# Antibody Fv variants against a PRC-barrel domain-containing protein

Target, a PRC-barrel domain-containing protein: MMNISEFQMKDVVDVSNGKKLGSIGDIDINVTNGKIQAIIIGGSGRVLGFFGKEEEILIPWRNIVKIGEDVILVRLS

Starting Fv, with each chain numbered sequentially: VH: QLQLQESGPGLVKPSETLTLTCTVSGGSISSYNKFWVWIRQPPGKGLEWIGHISLPGYTDYNPSLKSRVTVSVDTSKNQFSLKLNSVAATDTALYYCARAARRRGSLSADIWGQGTLVTVSS VL: QSALTQPASVSGSPGQSITISCTGTSSDVGGYEGFSWYQQHPGKAPELMIYKVDTRPSGVSDRFSGSKSGNTASLTISGLQAEDEADYYCSSNLDLTRIVFGGGTKLTVL

Co-folded model of the target and the binder:
């Protein structure tokens, strides 16, 4: 079991090129079924350390390959 | 300076499929933080969002068009495309491609193509 | 009905200031200060004038300013000029990425 703050501590890395994309600033949840639809890199508010200036990256949940201790691996290509 | 150019037929017959392509030049379509957008404008009317796609594979479509529309990206050609099935006269419009970014939870389109007119007529 | 409501038309005289309103009909619209404004001259593509409620892209005149109060965004054009005569669209999101446009406002400079 992992809480939101533990997700936010991890770096998100694209496995195809090893590029570090950042950390999770927000999560999109389908409230009807309670499933996470996407993770959001960057933020839409001050609470997540990202304020107004940064462009956000949306990654579909299905693209997550592995959630490790320190990193979240995603496959984007 | 990144530029967008729509291409495709100007005339399509009813019930056929409309396919448009947007070519990106002066920059790469392979950005993680951009959305590649299709927007249309019927003659004399307002702007209507059709749908979009991002490199990570996030897609979204206007619910009124969702059953007929597909947006796709071809990174090898630096292009993205619109496919609209089963067109009718009400699909006659000026079609724009655009680049957008999401900031503070909202998308804004900062680069637009010049638009291409598509007429649906027998 | 659009989720964003704009007046159909506004008018002003050269040198005056005018304001165009854009009101969300849902509490989700604009909750993250994500309103945008586009200018469209006849026969031309829309141009982004304001994003993030009040931020101007490079190259947009400082005569254009944006603001928000509650669910209503406003575009203000000061020192009105003949070239400002155009259609103006506000935009925001429903849900995560669903883009919505207002119905548009025709600005006439008299």
């Amino acid at each position: 079991m992992m809480n939101i703050s533990e997700f936010q501590m991890k770096d998100v890395v694209d496995v195809s090129n090893g590029k570090k994309l950042g950390s999770i600033g927000d999560i999109d949840i389908n409230v009807t079924n309670g499933k996470i639809q996407a993770i959001i890199i960057g933020g839409s508010g001050r609470v997540l350390g990202f304020f107004g200036k940064e462009e956000e990256i949306l990654i579909p949940w299905r693209n997550i390959v592995k959630i490790g201790e320190d990193v979240i691996l995603v496959r984007l290509s | 300076q990144l530029q967008l150019q729509e291409s495709g037929p100007g005339l399509v017959k009813p019930s056929e499929t409309l396919t448009l392509t947007c070519t990106v030049s002066g920059g790469s379509i392979s950005s993680y933080n951009k959305f590649w957008v299709w927007i249309r404008q019927p003659p004399g009317k307002g702007l209507e969002w059709i749908g979009h796609i991002s490199l990570p594979g996030y897609t979204d479509y206007n619910p009124s068009l969702k059953s007929r529309v597909t947006v796709s990206v071809d990174t090898s050609k630096n292009q993205f495309s619109l496919k609209l099935n089963s067109v009718a006269a009400t699909d006659t419009a000026l079609y724009y491609c655009a680049r957008a970014a999401r900031r503070r939870g909202s998308l804004s389109a900062d680069i637009w193509g010049q638009g291409t007119l598509v007429t649906v007529s027998s | 009905q659009s989720a964003l409501t704009q007046p159909a038309s506004v008018s002003g005289s050269p040198g005056q200031s005018i304001t165009i309103s854009c009101t969300g009909t849902s509490s989700d619209v604009g909750g993250y200060e994500g309103f945008s404004w586009y200018q469209q001259h006849p026969g031309k593509a829309p141009e982004l004038m304001i994003y993030k409620v009040d931020t101007r892209p490079s190259g947009v005149s400082d005569r254009f300013s944006g603001s928000k109060s509650g669910n209503t965004a406003s575009l203000t054009i000061s020192g009105l000029q003949a070239e400002d005569e155009a259609d103006y669209y506000c935009s925001s999101n429903l849900d995560l990425t669903r883009i919505v446009f207002g119905g548009g406002t025709k600005l006439t400079v008299l």

All structures and outcomes below were computed by a structure prediction model, not measured, and real binding may differ.

## 1. Heavy F35N, A101H and R102I

Heavy F35 lay against target L58, and heavy A101 against target E55. Heavy R102 also touched target L58 and held target E56 through a salt bridge and backbone pairing. The triple mutant was a far poorer predicted binder than the start, which remained the working design. It could not be placed reliably on the target. Losing aromatic packing and a positive charge may have contributed, but no mutation was isolated.

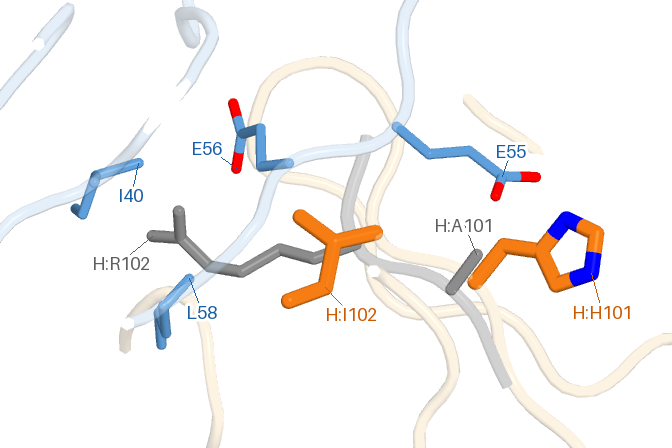
Heavy R102I and A101H overlaid on the earlier pose, with old side chains gray, new ones orange and target I40, E55, E56 and L58 blue. These views use one predicted model apiece and draw its polar contacts as dashes; the discussion ignores those that don't recur across predictions.

## 2. Heavy Y32L, N33L and L55I

In CDR-H1, heavy Y32 hydrogen-bonded to target D14 and N17 and rested against K19, L21, I57 and L76. Heavy N33 hydrogen-bonded to target E55, while heavy L55 grazed target L76. Predicted affinity decreased sharply with these mutations, and no dependable complex emerged. Leucine side chains cannot form hydrogen bonds, which may account for part of the loss.

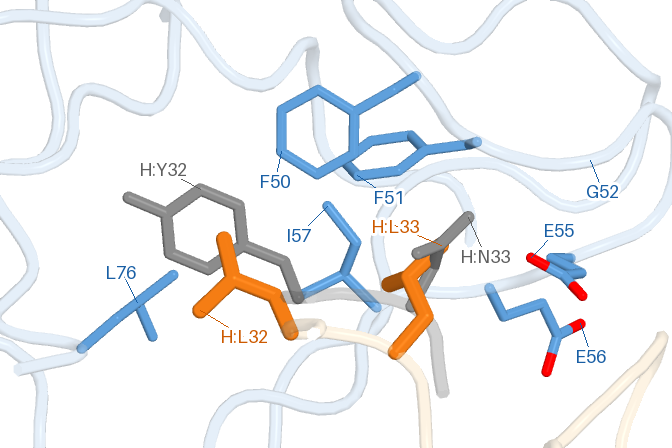
Heavy Y32L and N33L near target F51, E55, I57 and L76.

## 3. Heavy S54N

Heavy S54, in CDR-H2, made only marginal contact with target L58. Asparagine was predicted to improve binding, and S54N entered the working design. The new side chain hydrogen-bonded to the backbone of target L58, and heavy Y32 gained packing against target D14. The longer amide probably reached a strand backbone that serine was too short to engage.

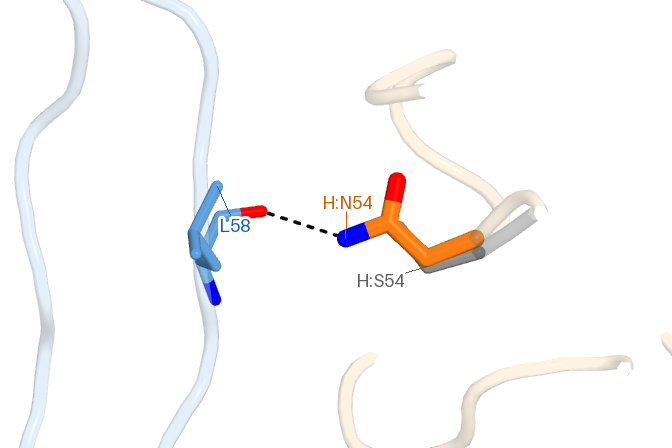
Heavy S54N beside target L58.

## 4. Heavy Y32F

Heavy Y32 hydrogen-bonded to target D14 and N17, with target L21, F51, I57 and L76 among its neighbours. Phenylalanine, which lacks only the hydroxyl, gave a much poorer predicted binder than the working design, with an uncertain binding mode. An aromatic ring may need that polar anchor to sit well here, although other side-chain shapes need not share the requirement.

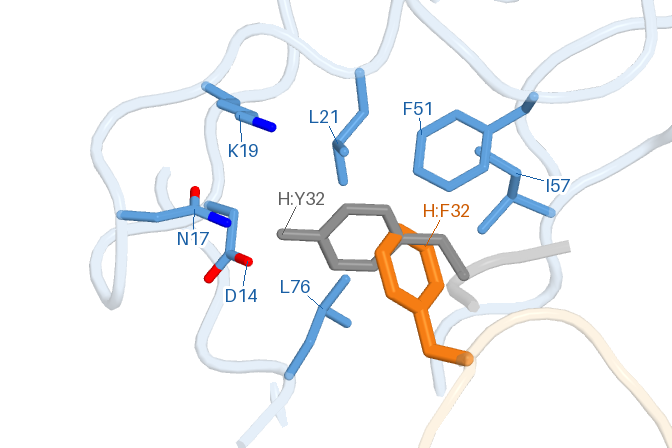
Heavy Y32F among target D14, N17, L21, F51, I57 and L76.

## 5. Heavy R103N

Heavy R103, in CDR-H3, formed salt bridges with E54 and E55 in an acidic target loop. Its mutation to asparagine was predicted to impair binding severely. The new contacts could not be assigned, but a short, neutral amide probably lacked both the reach and the charge to hold these glutamates.

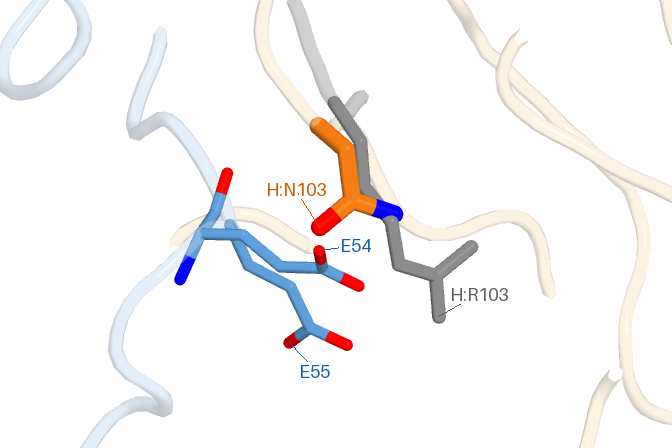
Heavy R103N overlaid on the earlier pose, with target E54 and E55.

## 6. Heavy N33L

Heavy N33 touched target F51 and hydrogen-bonded to target E55. With leucine there, predicted affinity decreased. Heavy L33 lay against target E55 and I57 without the hydrogen bond, and heavy Y32 lost packing with target D14, K19 and F51. Because leucine is similar in size to asparagine, the missing polar group was the likely cause.

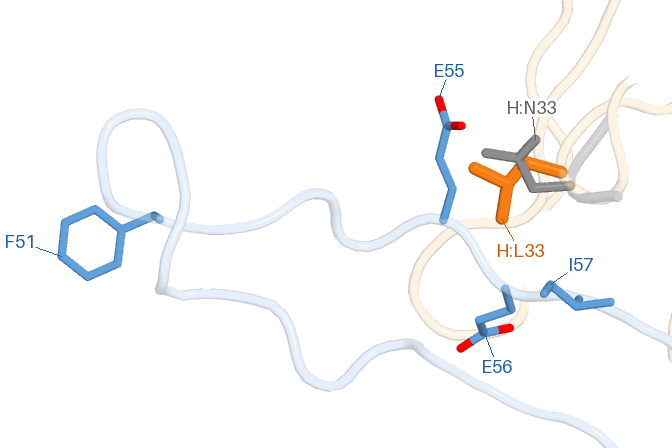
Heavy N33L with target F51, E55, E56 and I57.

## 7. Heavy K34Y

Heavy K34 made a salt bridge from CDR-H1 to target E55. The tyrosine design was a far poorer predicted binder. Heavy Y34 only brushed the glutamate, and heavy Y32 lost its hydrogen bonds to target D14 and N17. The lysine's charge pairing may therefore have helped position the rest of CDR-H1.

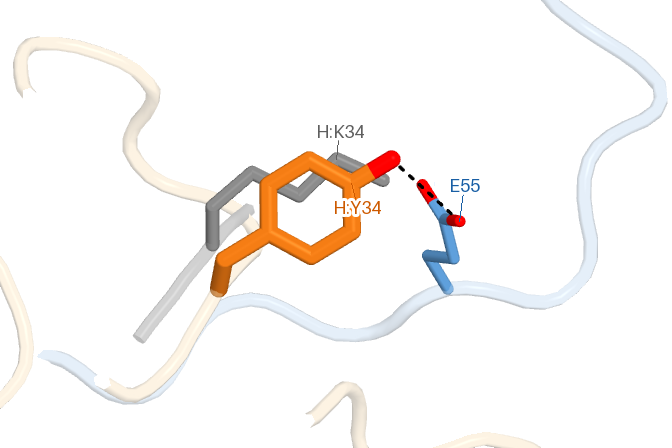
Heavy K34Y beside target E55.

## 8. Heavy Y32G and N33Y, light D54S

Heavy Y32 covered the patch around target L21, I57 and L76, heavy N33 hydrogen-bonded to target E55, and light D54 had no consistent target contact. Together, the mutations greatly decreased predicted affinity. Neither heavy G32 nor light S54 engaged the target, while heavy Y33 met target I57 and L76 instead of E55. Heavy P56 and A101 also lost contacts, although heavy Y58 gained a hydrogen bond to target D28. A tyrosine one position along apparently could not replace the original pair.

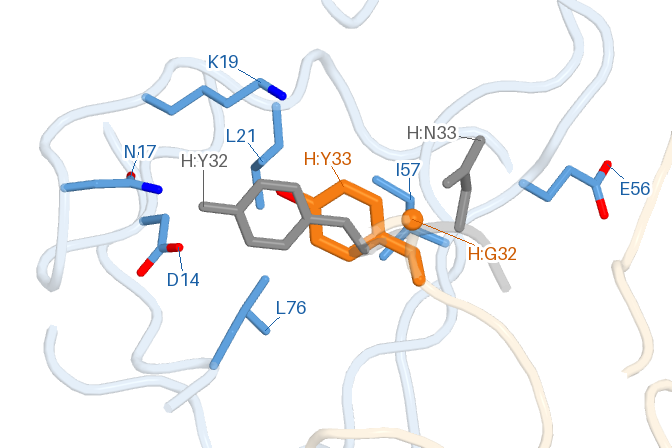
Heavy Y32G and N33Y near target D14, N17, L21, I57 and L76.

## 9. Heavy N54F, L55G and R103N

Heavy N54 bonded to the backbone of target L58, heavy L55 skimmed target S77, and heavy R103 paired with target E54 and E55. This combination was predicted to impair binding greatly and gave no trustworthy pose. R103N had been highly damaging alone and could explain the result, leaving the effects of the CDR-H2 mutations unknown.

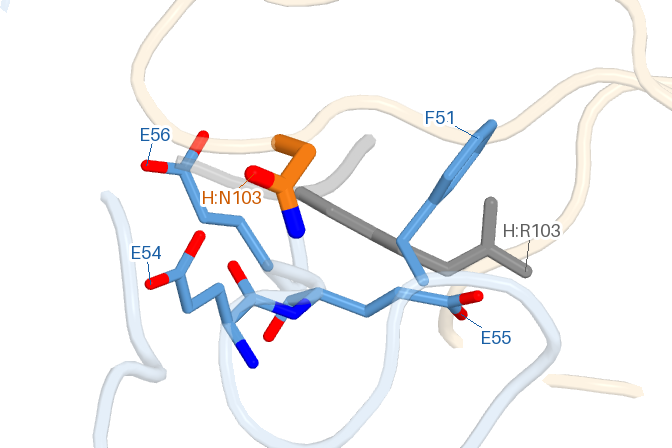
Heavy R103N with target F51, E54, E55 and E56.

## 10. Heavy G57W

The backbone of heavy G57 hydrogen-bonded to R62 in a target helix. Predicted affinity fell steeply with tryptophan, and the Fv's placement became uncertain. The bulky ring may have prevented a close approach, or CDR-H2 may have needed a backbone conformation that glycine adopts most easily.

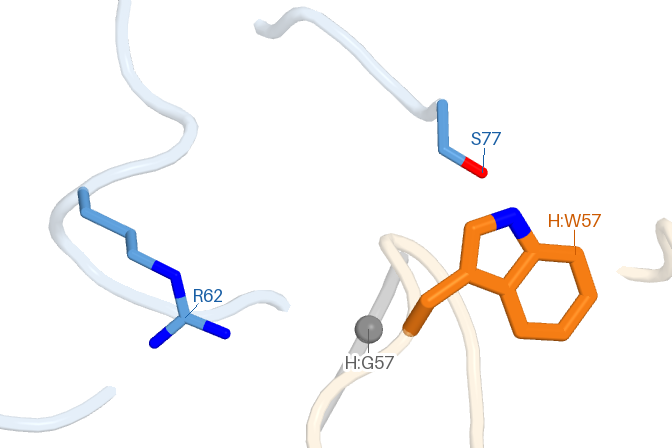
Heavy G57W overlaid on the earlier pose, with target R62 and S77.

## 11. Heavy L55S

Heavy L55 made only glancing contact with target S77. The serine design was a poorer predicted binder. Heavy S55 had no lasting target contact, heavy Y32 lost packing with target D14 and K19, and heavy Y58 gained a hydrogen bond to target D28. The leucine's own contact did not explain the decrease; it may have supported the neighbouring loops.

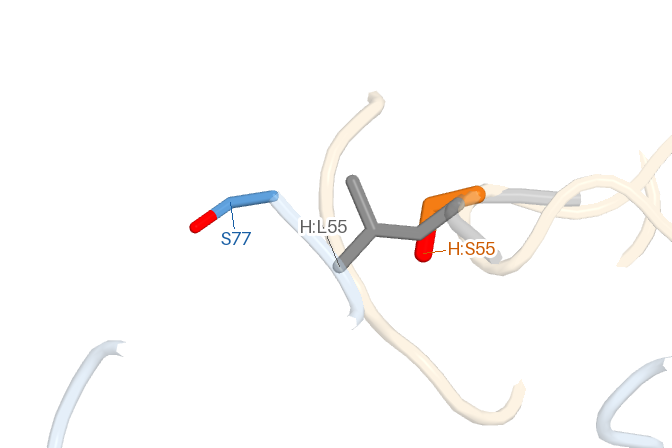
Heavy L55S beside target S77.

## 12. Heavy N33I and N54L, light L96G

Heavy N33 and N54 hydrogen-bonded to target E55 and the target L58 backbone, respectively. Light L96, in CDR-L3, rested against target D28, I40 and L58. Mutating all three produced a much poorer predicted binder with no well-defined complex. Loss of the amides and of the leucine's bulk could each have contributed.

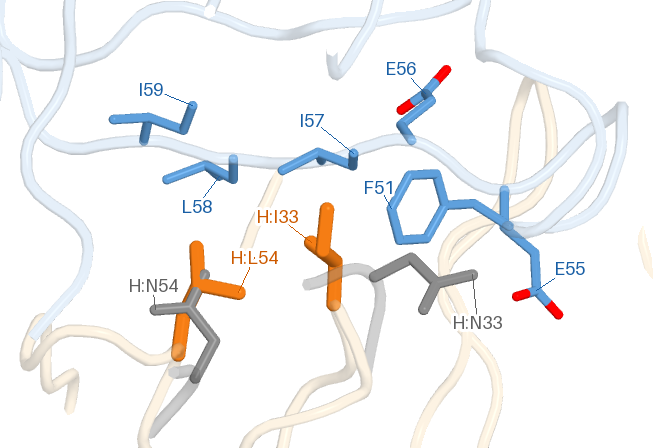
Heavy N33I and N54L overlaid on the earlier pose, with target F51, E55, I57 and L58.

## 13. Heavy Y32I

Heavy Y32 spanned the polar target residues D14 and N17 and the nonpolar L21, F51, I57 and L76. Isoleucine increased predicted affinity, and Y32I joined S54N in the working design. Heavy I32 kept those nonpolar contacts without the hydrogen bonds. Heavy Y58 gained a hydrogen bond to target D28, while heavy N33 and P56 lost some packing. Since phenylalanine had fared badly, a compact, branched shape probably mattered more than hydrophobicity alone.

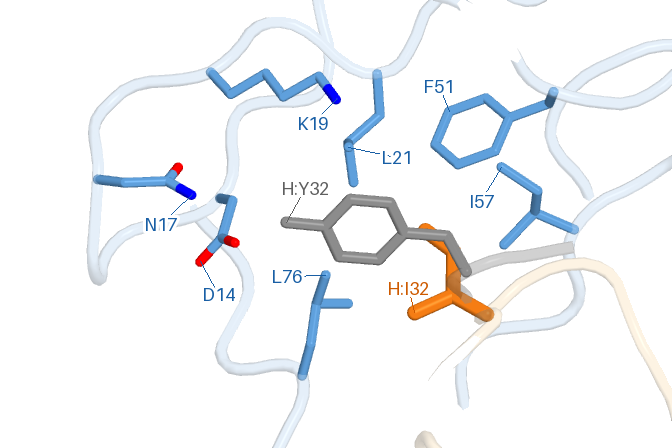
Heavy Y32I among target D14, N17, L21, F51, I57 and L76.

## 14. Heavy Y58T

Heavy Y58, in CDR-H2, lay across target A38, L58 and P60 and hydrogen-bonded to target D28. Threonine was predicted to impair binding severely. It retained contact only with target L58, which heavy F35 no longer touched. The small side chain was probably unable to cover these strands or extend its hydroxyl to the aspartate.

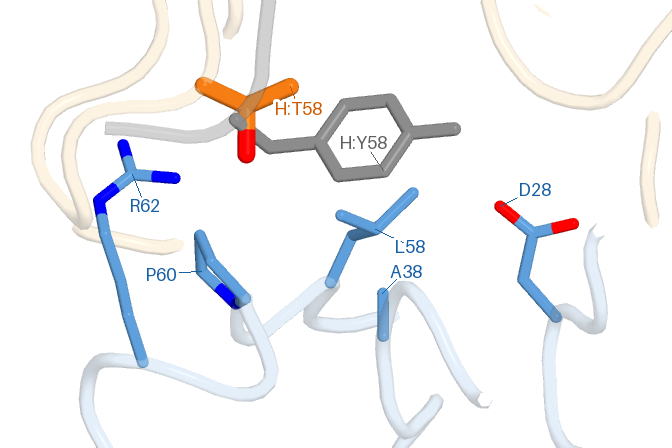
Heavy Y58T with target D28, A38, L58 and P60.

## 15. Heavy I32Y, N33S and R104Y

Heavy I32 occupied the nonpolar patch, heavy N33 hydrogen-bonded to target E55, and the heavy R104 backbone bonded to target E56. Predicted affinity was essentially unchanged, so the working design was retained. Heavy Y32 regained its bonds to target D14 and N17, and heavy S33 preserved the bond to target E55. Heavy Y104 kept the backbone interaction and added contact with target G43, S44 and E54. N33S or R104Y may have offset the return to tyrosine at heavy 32.

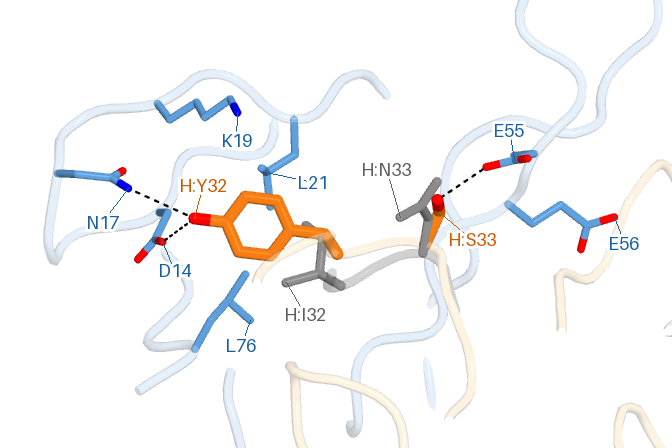
Heavy I32Y and N33S near target D14, N17, L21, E55 and L76.

## 16. Heavy P56M, light K52N and L96K

The heavy P56 backbone hydrogen-bonded to target N63, light K52 formed a salt bridge with target E54, and light L96 touched target D28. The resulting Fv was a better predicted binder, and all three mutations entered the working design.

Heavy M56 settled against target P60 and L76, with its backbone bonding to target R62. Light K96 touched target D28 and I40 and formed a salt bridge with target D26, as did heavy R102. The added packing and charge pairing probably outweighed the costs: light N52 left the interface, heavy I32 lost target F51, and light E33 approached the like-charged target D26. No mutation could be credited individually.

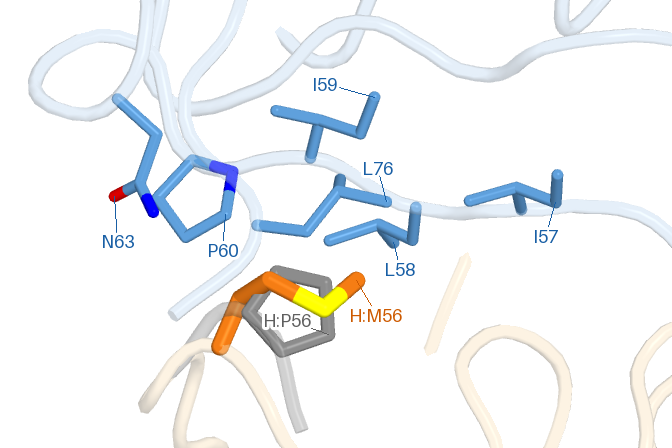
Heavy P56M with target I59, P60, N63 and L76.

## 17. Heavy N33I

Heavy N33 lay against target E55 and hydrogen-bonded to it. Isoleucine caused a large decrease in predicted affinity and was not retained. Heavy I33 still touched the glutamate but could not bond to it. Despite new contacts from heavy M56 and R104, salt bridges were lost between heavy R102 and target D26 and between heavy R103 and target E55. As with N33L, a nonpolar side chain beside this carboxylate appeared to unsettle nearby interactions.

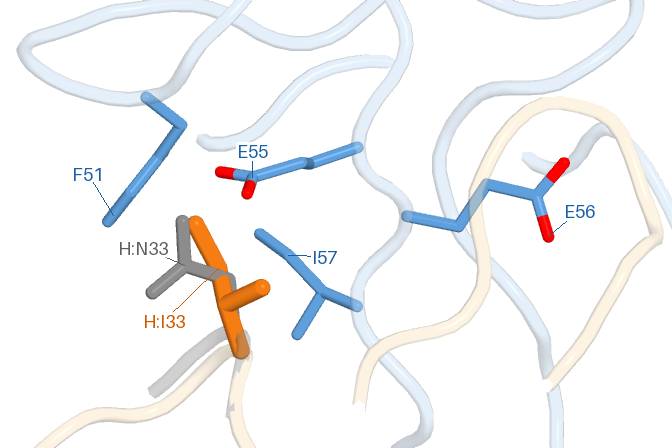
Heavy N33I with target F51, E55, E56 and I57.

## Final design and target preferences

The highest-ranked Fv was design 16, a far better predicted binder than the start. It carried heavy Y32I, S54N and P56M with light K52N and L96K, and its interface was modelled with confidence.

Final sequence: VH: QLQLQESGPGLVKPSETLTLTCTVSGGSISSINKFWVWIRQPPGKGLEWIGHINLMGYTDYNPSLKSRVTVSVDTSKNQFSLKLNSVAATDTALYYCARAARRRGSLSADIWGQGTLVTVSS VL: QSALTQPASVSGSPGQSITISCTGTSSDVGGYEGFSWYQQHPGKAPELMIYNVDTRPSGVSDRFSGSKSGNTASLTISGLQAEDEADYYCSSNLDKTRIVFGGGTKLTVL

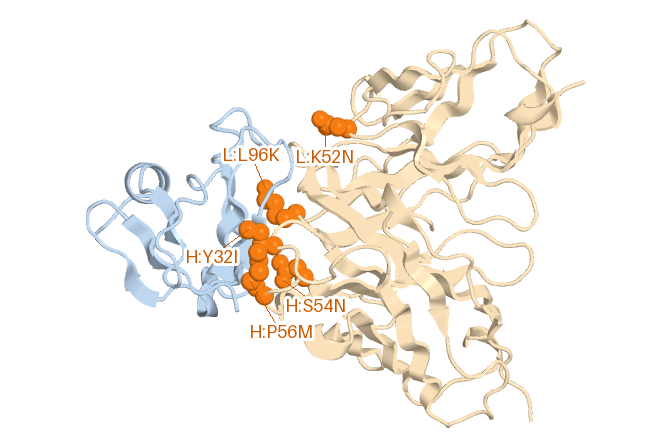
The final complex, with the target pale blue, the binder pale orange and side chains that differ from the start as orange spheres.

The predictions favored positive charges and hydrogen-bond donors around the target's E54–E56 loop. Single mutations supported lysine at heavy 34, arginine at heavy 103 and a small polar residue at heavy 33, where serine was tolerated in one combination. Heavy R102 and R104 also engaged this loop, and heavy R102 and light K96 extended the charge pairing to target D26.

On the neighbouring nonpolar surface, the predictions favored isoleucine at heavy 32 against target I57 and L76, and tyrosine at heavy 58 across target A38, L58 and P60. Heavy F35 and M56 added packing, although neither was tested alone. CDR-H2 fared best with asparagine at heavy 54 to reach the target backbone, leucine at heavy 55 and glycine at heavy 57.

The changes to avoid, on these predictions, were removing the positive charge at heavy 34 or 103, placing a nonpolar residue at heavy 33 or phenylalanine at heavy 32, adding bulk at heavy 57, and shrinking heavy 55 or 58 to a small polar side chain.